Designing a minibinder against an IS6 family transposase

The target is an IS6 family transposase, or possibly one domain of it: MLSFDRLSGDSGCIELEFPEREATPEPAMKLGIRLHLAGLSLSDTVSILEMLGVDRHRSTVHRWVQKADLQPTGGAEPNHVAVDETVIQLNDERYWLYAAVDPDTNRLLHVRLYPTRTTAITSMFLSESREKHQVDDAVFLVNGAPWLQAACHRHGLRFQHVTHGNRNAVERVFREIKQRTNQFSNTFSHVEPSTAENWLQAFAFAWNQLI

The starting minibinder: SEELIREIYRLMEEALNIFNRLIRESPRGGLFNMLGKIMRFQSRHFLSHVKREVASGRVTEEELRKRVETAKGLLGIARWLWRKYLEAVRRARQ

Structure prediction before any mutation:
Amino acid sequence: MLSFDRLSGDSGCIELEFPEREATPEPAMKLGIRLHLAGLSLSDTVSILEMLGVDRHRSTVHRWVQKADLQPTGGAEPNHVAVDETVIQLNDERYWLYAAVDPDTNRLLHVRLYPTRTTAITSMFLSESREKHQVDDAVFLVNGAPWLQAACHRHGLRFQHVTHGNRNAVERVFREIKQRTNQFSNTFSHVEPSTAENWLQAFAFAWNQLI
Amino acid sequence: SEELIREIYRLMEEALNIFNRLIRESPRGGLFNMLGKIMRFQSRHFLSHVKREVASGRVTEEELRKRVETAKGLLGIARWLWRKYLEAVRRARQ
Repeated sequence: MLSFDRLSGDSGCIELEFPEREATPEPAMKLGIRLHLAGLSLSDTVSILEMLGVDRHRSTVHRWVQKADLQPTGGAEPNHVAVDETVIQLNDERYWLYAAVDPDTNRLLHVRLYPTRTTAITSMFLSESREKHQVDDAVFLVNGAPWLQAACHRHGLRFQHVTHGNRNAVERVFREIKQRTNQFSNTFSHVEPSTAENWLQAFAFAWNQLI
Repeated sequence: SEELIREIYRLMEEALNIFNRLIRESPRGGLFNMLGKIMRFQSRHFLSHVKREVASGRVTEEELRKRVETAKGLLGIARWLWRKYLEAVRRARQ
């Protein structure tokens, strides 16, 4: 089970920048973003802010996360990259969530949301991961899915088919995202895929800063 | 003026005691452990700020009344998080 102890240390504090024209006090916005990205629902985040005299709607807190445009840093040089995909539901529609994780550090290297799962989409995910990080010398840990192995082969990447345990880092990320996006969807009648994608980038940023 | 300062310190002592208990009793790496640490850090930061204001000798009584309201809010958050944690513990026993 992924430890959240690293998310709480002084060295793990989020350094966030807010837009200058936001009417809400900057410290309150930073706190709200930190609480939500640590795993608190939008509704409960609003409740905490109200106790500090900041009365804002859930959609406003969501907008703070969107406007912050948080992006995970690149430039990692992992020895292993665990890659997997899973189905996620947004407003009763299926989407495919792809993630690449360094299992040695639990760093979330890349995450994307796609409407389909094909070899072409998988190749695009790997290409994006290669653009962000120095992964060409890494060993990719993948399941037996033909599209994952074919995409690794096309890119000239070394890979191993793994069955148990060795992909637990990706499964932990997927479990956390699914839990939080379920809460997110319950807050709104519709969630556009682009809005969910932007939230996923903020999630990845916080995961890497707070772990 | 001294009464307001003592009230702030009393409220903050209670809030920090609750956050410390939440951190101590909740599972390491769990949600409540992280939320407790986030709020403890913020509460310590606030208390430090108040202590610097008091030491400067330039804090007004109106400013101190605002600090009392913030301290009440932080204690409210501490109690709210503790209640949510106990609810989560009860649910896990089912």

All structures and binding effects here are computed rather than measured, and the predictions may be mistaken.

1. Arg28Tyr/Gly76Ile/Ile77Arg greatly weakens predicted affinity, and the mutant cannot be placed reliably on the target. In the parent, our starting design, Ile77 on helix 3 rests against target Ile48, Met51 and Leu52, while Gly76 grazes Met51 and loop residue Arg28 has no stable partner. A charge on that greasy patch is a plausible cost, though the three substitutions cannot be separated.

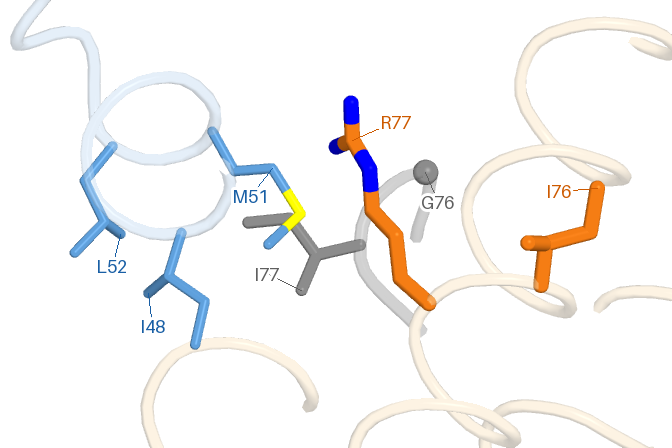
Ile77Arg and Gly76Ile near target Ile48, Met51 and Leu52, with old side chains gray, new ones orange and target residues blue. Throughout, dashed lines are the polar contacts of just the one model drawn; the discussion ignores those that don't recur across predictions.

2. Predicted binding after Arg28Lys/Leu31Trp/Leu35Ile/Trp80Arg deteriorates sharply. On binder helix 2, Trp31 trades target Gly39 for a broader surface, including a hydrogen bond to Glu176, and Ile35 keeps target Leu40 as the pose shifts. On helix 3, however, Trp80 covered target Asp44, Ile48 and Met51, whereas Arg80 only hydrogen-bonds to Ser47. Losing that nonpolar cover may outweigh the gains.

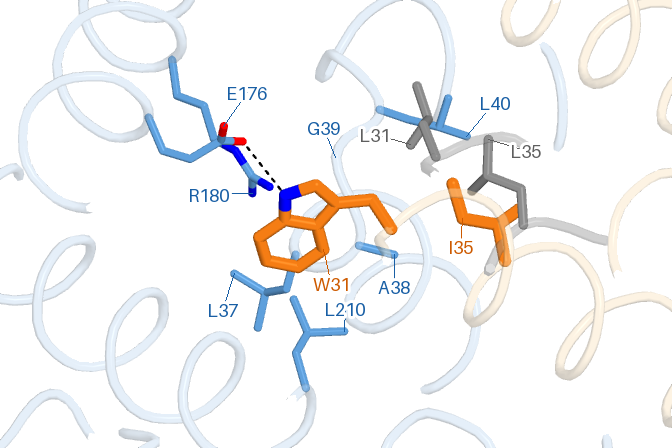
Leu31Trp and Leu35Ile near target Ala38, Gly39, Leu40 and Glu176.

3. In this binder, Leu81Ala/Lys84Met is expected to reduce binding severely. The original helix 3 residues only brush target Ile48 and Asp44, respectively. Now the binder docks differently, with Met84 on target Met51 and Ala81 free. The small contacts lost do not explain so large an effect.

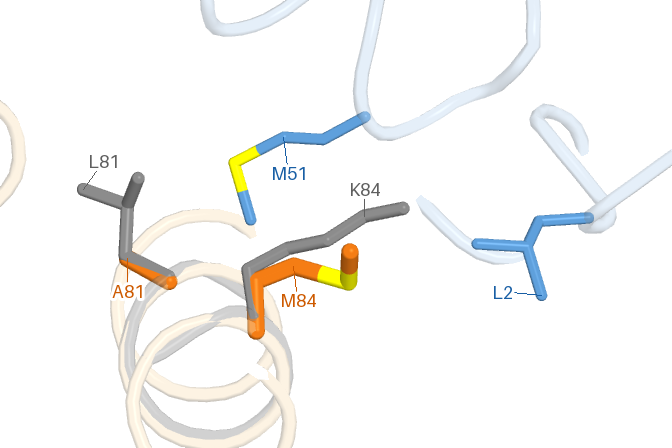
Lys84Met and Leu81Ala with target Leu2 and Met51, the parent superposed on the new pose.

4. The Phe41Glu/Gly76Lys/Trp80Phe mutation largely spares predicted affinity. Binder position 41 exchanges packing on target Asp10 for a salt bridge with target Arg34, and Lys76 lies against Met51. Phe80 keeps the tryptophan's partners, suggesting that a smaller ring suffices. With a shift in pose, binder Leu81 meets Ile48 and Lys84 pairs with Asp44, but there is no net gain, so the parent stays.

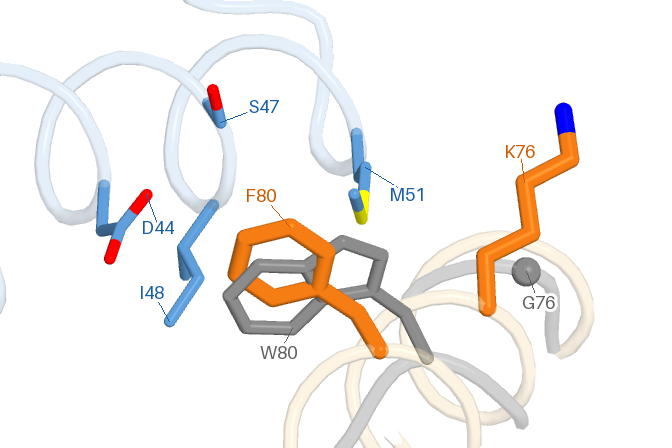
Trp80Phe and Gly76Lys beside target Asp44, Ser47, Ile48 and Met51.

5. If you make Arg28Val/Gly29Arg/Met34Arg/Ile77Val, modelled binding drops steeply, and no dependable pose emerges. Binder Met34, which lay against target Leu7, becomes charged, the loop loses a flexible glycine, and Val77 offers less to target Ile48, Met51 and Leu52. I suspect the arginine at 34, but nothing isolates it.

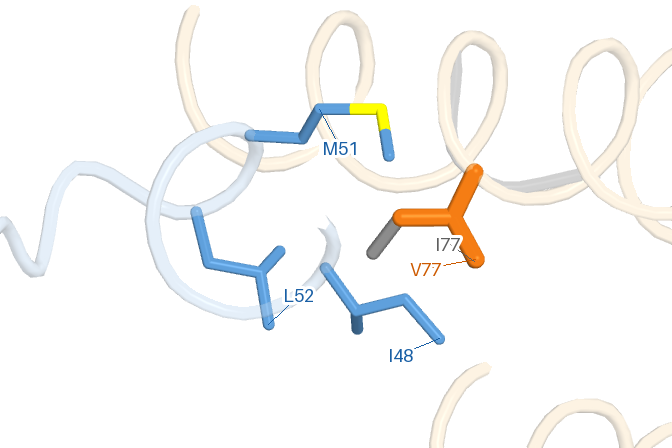
Ile77Val near target Ile48, Met51 and Leu52, the mutant superposed on the parent's pose.

6. Gly29Val/Phe41Met/Gln42Asp against the parent is a tie in predicted binding. Binder Gln42 packed on target Leu31; in the shifted pose, Asp42 meets target Leu7, hydrogen-bonds to the Gly9 backbone and forms a salt bridge with Arg34. Binder Met41 holds Asp10 more loosely than the phenylalanine did, and Val29 finds no partner. Gains and losses may cancel, and the parent is kept.

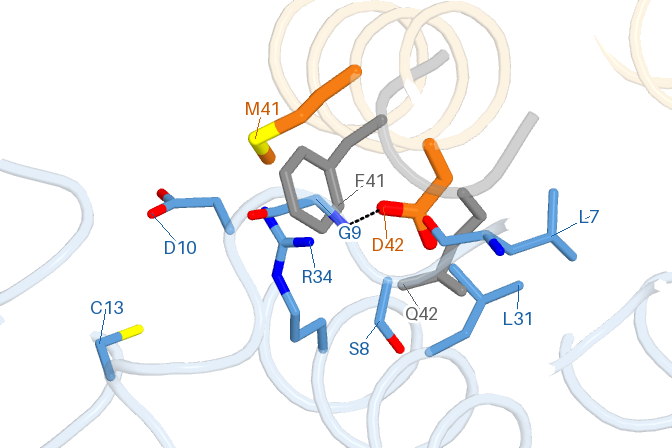
Gln42Asp and Phe41Met near target Leu7, Gly9, Asp10, Leu31 and Arg34.

7. Leu35Ile/Gly73Arg/Leu74His substantially weakens computed affinity. The pose shifts, and binder Ile35 moves from target Leu40 to target Leu35. On helix 3, His74 loses the leucine's contact with target Leu52, while Arg73 merely skims Met51. This nonpolar surface probably offers little to either polar newcomer.

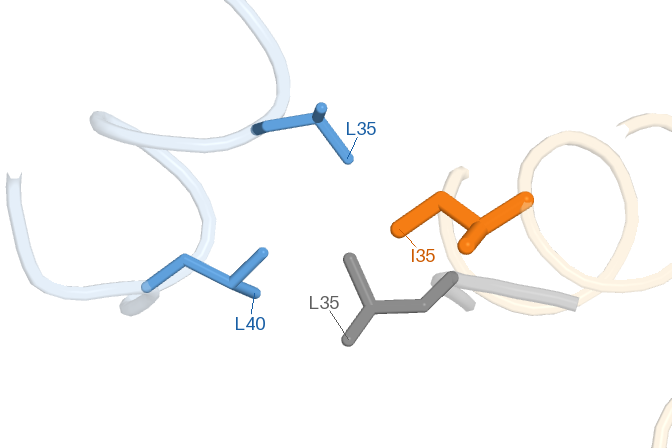
Leu35Ile in the binder, with target Leu35 and Leu40.

8. After Met34Val/Gly73Trp, predicted binding deteriorates badly, leaving no trustworthy pose. Binder Gly73 sits close to target Met51 and Leu52, where an indole may not fit. Valine is also shorter and less comfortable in a helix than the methionine that reached target Leu7. Either substitution could be responsible.

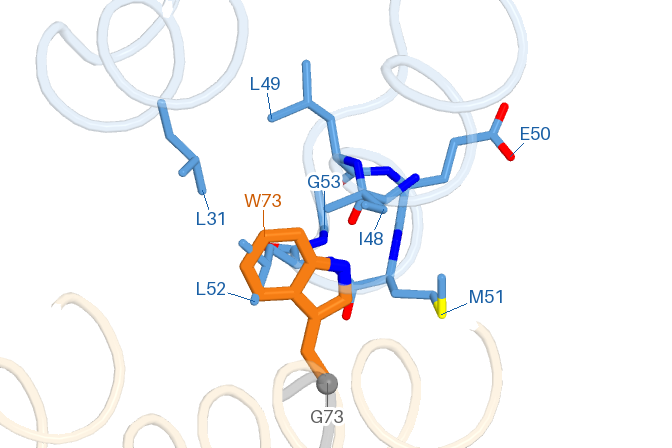
Gly73Trp by target Ile48, Met51 and Leu52, the mutant superposed on the parent's pose.

9. Ile77Ala/Trp80Phe makes little difference to predicted binding, and the parent stands. Ala77 keeps target Ile48 but gives up Met51 and Leu52, while Phe80 retains the tryptophan's contacts and adds Ser47. A shift brings binder Met39 and Leu81 onto Ile48 and pairs Lys84 with Asp44, perhaps compensating. Since alanine is tolerated here, lost bulk at 77 is an unlikely explanation for mutant 5.

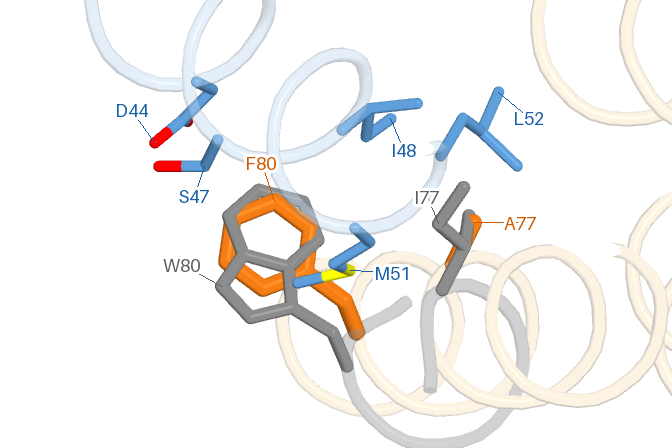
Trp80Phe and Ile77Ala with target Asp44, Ser47, Ile48, Met51 and Leu52.

10. The Leu31Thr/Ile38Asp mutation heavily compromises predicted affinity. Binder Thr31 still meets target Gly39, but Asp38 abandons the isoleucine's packing on target Leu35 for a salt bridge with target Arg34. The pose shifts, making some new contacts but taking binder Leu74 off Leu52. An ion pair seems a poor exchange for nonpolar packing here, though the threonine may share the blame.

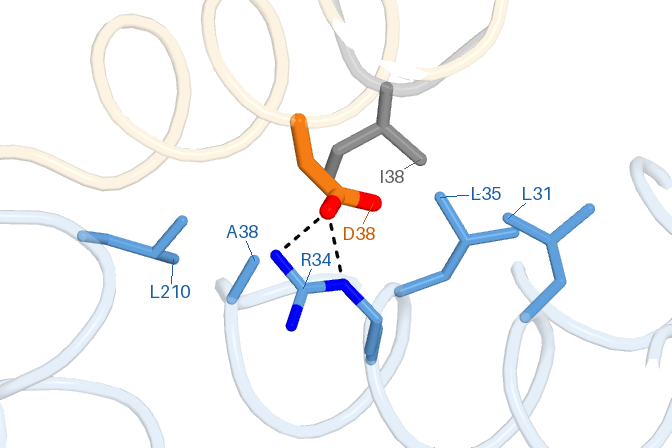
Ile38Asp near target Leu31, Arg34, Leu35, Ala38 and Leu210.

11. If you make Gly30Ser/Leu31Met, predicted binding goes up. Binder Met31 keeps target Gly39 and also reaches Leu40, while Ser30, unlike the glycine, brushes target Glu176 and Arg180. As the pose adjusts, binder Arg28 gains target Ile211, Met34 gains Trp207 and Leu35 gains Ala38. A flexible, unbranched methionine may help helix 2 settle, although the serine could contribute too. This mutant becomes the parent.

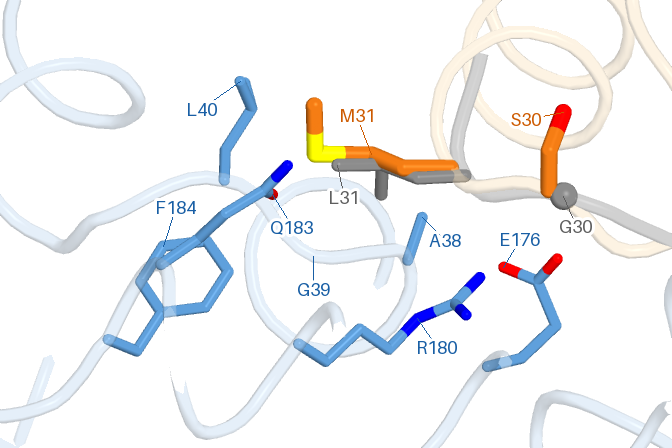
Leu31Met and Gly30Ser near target Gly39, Leu40, Glu176 and Arg180, the previous parent superposed on the new pose.

12. Leu35Tyr/Met39Asn/Arg67Tyr against the parent gives the parent a wide predicted advantage, and the mutant has no convincing pose. Binder Leu35 nestles among target Leu35, Ala38 and Leu40, where tyrosine may be too large. Asn39 also puts a polar group near target Leu31 and Leu35, and Tyr67 cannot keep the arginine's salt bridge with Glu17.

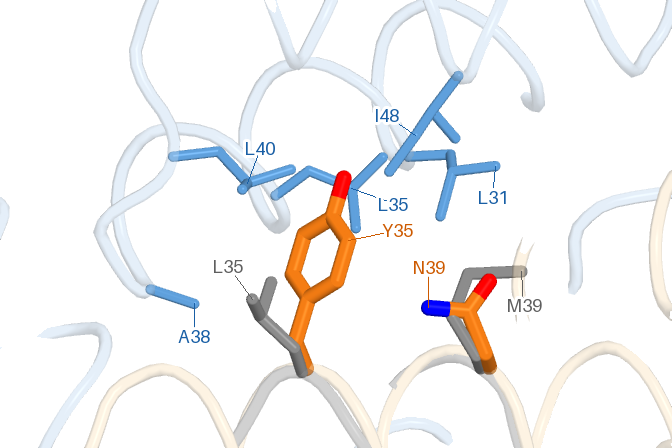
Leu35Tyr and Met39Asn near target Leu31, Leu35, Ala38 and Leu40, the mutant superposed on the parent's pose.

13. Leu35Tyr/Gln42Lys/Thr70Ser/Gly73Asp drastically weakens expected affinity, again without a reliable pose. The shared tyrosine strengthens the suspicion of crowding at binder position 35. But the parent's Gln42 hydrogen-bonds to the target Ile14 backbone, its Thr70 rests on Leu16, and Asp73 would bring a charge beside Met51 and Leu52, so other causes are possible.

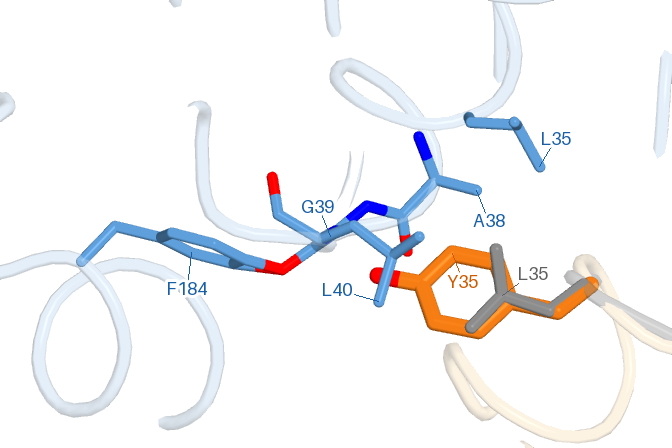
Leu35Tyr with target Leu35, Ala38, Gly39 and Leu40, the mutant superposed on the parent's pose.

14. Modelled binding after Met34Glu/Ile38Ala/Gln42Leu deteriorates greatly. In the parent, Met34 contacts target Ala38, Trp207 and Leu210, and Ile38 contacts target Leu7, Arg34, Leu35 and Leu210. The mutant docks differently: Glu34 is unengaged, Ala38 only grazes target Leu40, and Leu42 takes up target Ala38 and Leu210. Stripping two nonpolar side chains from this face probably unseats helix 2.

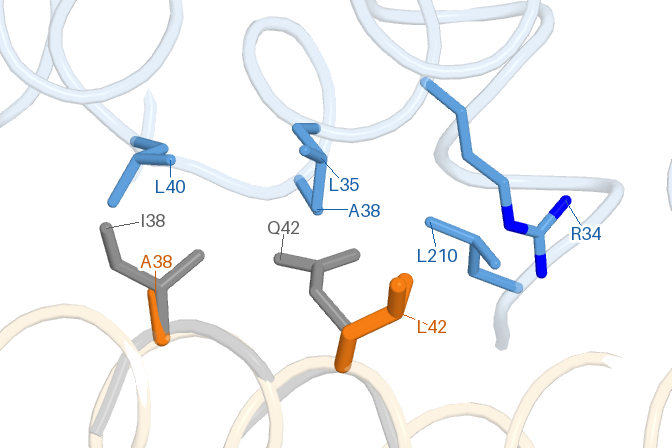
Gln42Leu and Ile38Ala near target Arg34, Leu35, Ala38, Leu40 and Leu210, the parent superposed on the new pose.

15. Met34Leu/Phe41Leu reduces predicted binding. Binder Leu34 keeps target Leu210 and picks up Leu2, but loses Ala38 and Trp207, while Leu41 moves from target Leu7 and Ser8 to Cys13. Binder Arg28 also leaves Ile211, and Lys37 loses its hydrogen bond to the Leu210 backbone. Position 41 accepted other residues earlier, so I infer that 34 needs methionine's shape as well as its hydrophobicity.

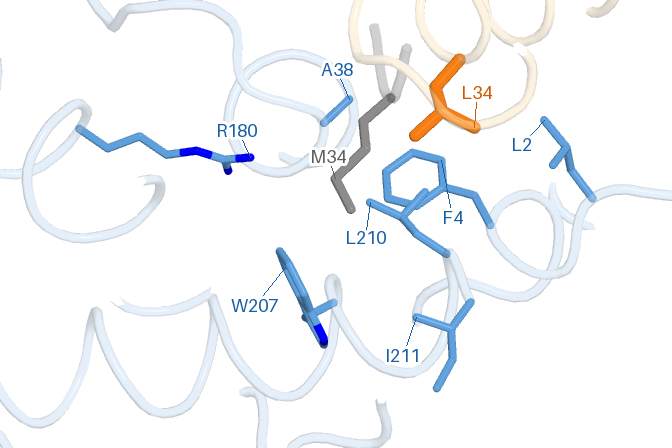
Met34Leu among target Leu2, Ala38, Trp207, Leu210 and Ile211.

16. The Leu35Ala/His45Asn/Trp80Phe mutation boosts predicted affinity. Binder Ala35 only lightly touches the leucine's partners, and Asn45 leaves target Cys13 to skim Ser8 and Gly12. Phe80 loses target Leu40 but keeps Asp44, Ile48 and Met51. Meanwhile, binder Met39 settles onto target Leu35 and Leu81 onto Leu40. Smaller side chains may let their neighbors seat better, though no single substitution can take the credit. All three carry forward.

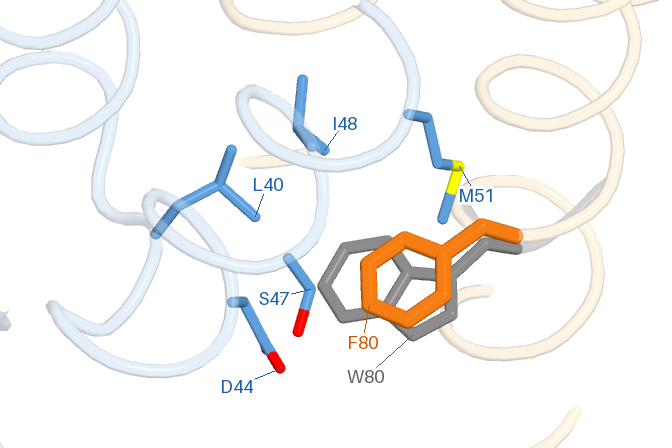
Trp80Phe with target Leu40, Asp44, Ser47, Ile48 and Met51.

17. If you make Ser30Arg/Arg67Tyr/Gly73Ala/Lys84Trp, computed binding goes up. Where serine only brushed the target, Arg30 forms a salt bridge with Glu176 and a hydrogen bond to Gln179. Trp84 gives up the lysine's salt bridge with target Asp44 but packs on it and Leu40, as binder Phe80 and Leu81 lose contacts. Ala73 stays lightly against Met51 and Leu52, and Tyr67 lets go of Glu17. Arg30 and Trp84 look the likeliest contributors, and all four substitutions enter the parent.

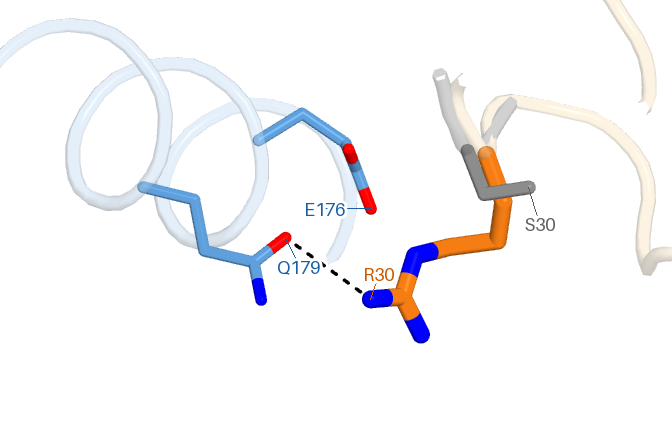
Ser30Arg with target Glu176 and Gln179.

18. Gln42Ser/Thr70Tyr against the parent is a predicted tie, so neither is kept. Ser42 drops the glutamine's faint contacts with target Leu7, Leu31 and Arg34. Tyr70 reaches target Leu16, Phe18 and Leu52, where the threonine had no lasting partner, and the pose shifts. The contacts do not reveal why this extra packing brings no gain.

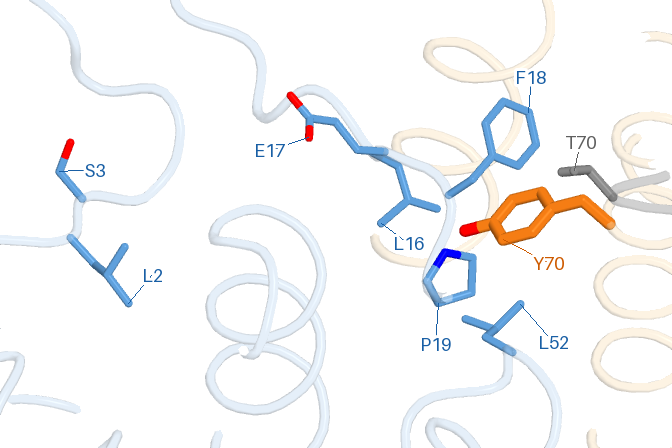
Thr70Tyr near target Leu16, Phe18 and Leu52.

The best design is mutant 17, which has a confidently modelled interface and is predicted to bind far better than the start. It carries Gly30Arg/Leu31Met/Leu35Ala/His45Asn/Arg67Tyr/Gly73Ala/Trp80Phe/Lys84Trp.

Its sequence: SEELIREIYRLMEEALNIFNRLIRESPRGRMFNMAGKIMRFQSRNFLSHVKREVASGRVTEEELRKYVETAKALLGIARFLWRWYLEAVRRARQ

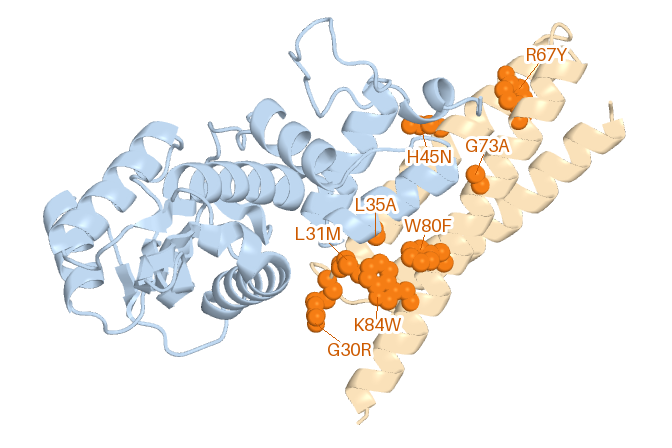
The final complex, with the target pale blue, the binder pale orange and side chains that differ from the start as orange spheres.

For this target, the predictions favor a mostly nonpolar face on two binder helices, with polar contacts at its edge. On helix 2, they favor Met31 against target Gly39 and Leu40, Met34 against Ala38, Trp207 and Leu210, and Ile38 and Met39 against target Leu35, with a small residue at binder position 35. On helix 3, Ile77 covers target Ile48, Met51 and Leu52, although alanine is tolerated; aromatic rings at 80 and 84 cover Ile48, Leu40 and Asp44; and glycine or alanine suits 73. At the edge, binder Arg30 engages target Glu176 and Gln179, Arg28 rests on Ile211, and Lys37 hydrogen-bonds to the Leu210 backbone.

The predictions disfavor charges at binder positions 34, 38, 73, 77 and 80, bulky residues at 35 and 73, and every replacement tried for Met34. Because substitutions always came in groups, these preferences remain inferences, and a new salt bridge or added packing does not by itself promise better predicted binding.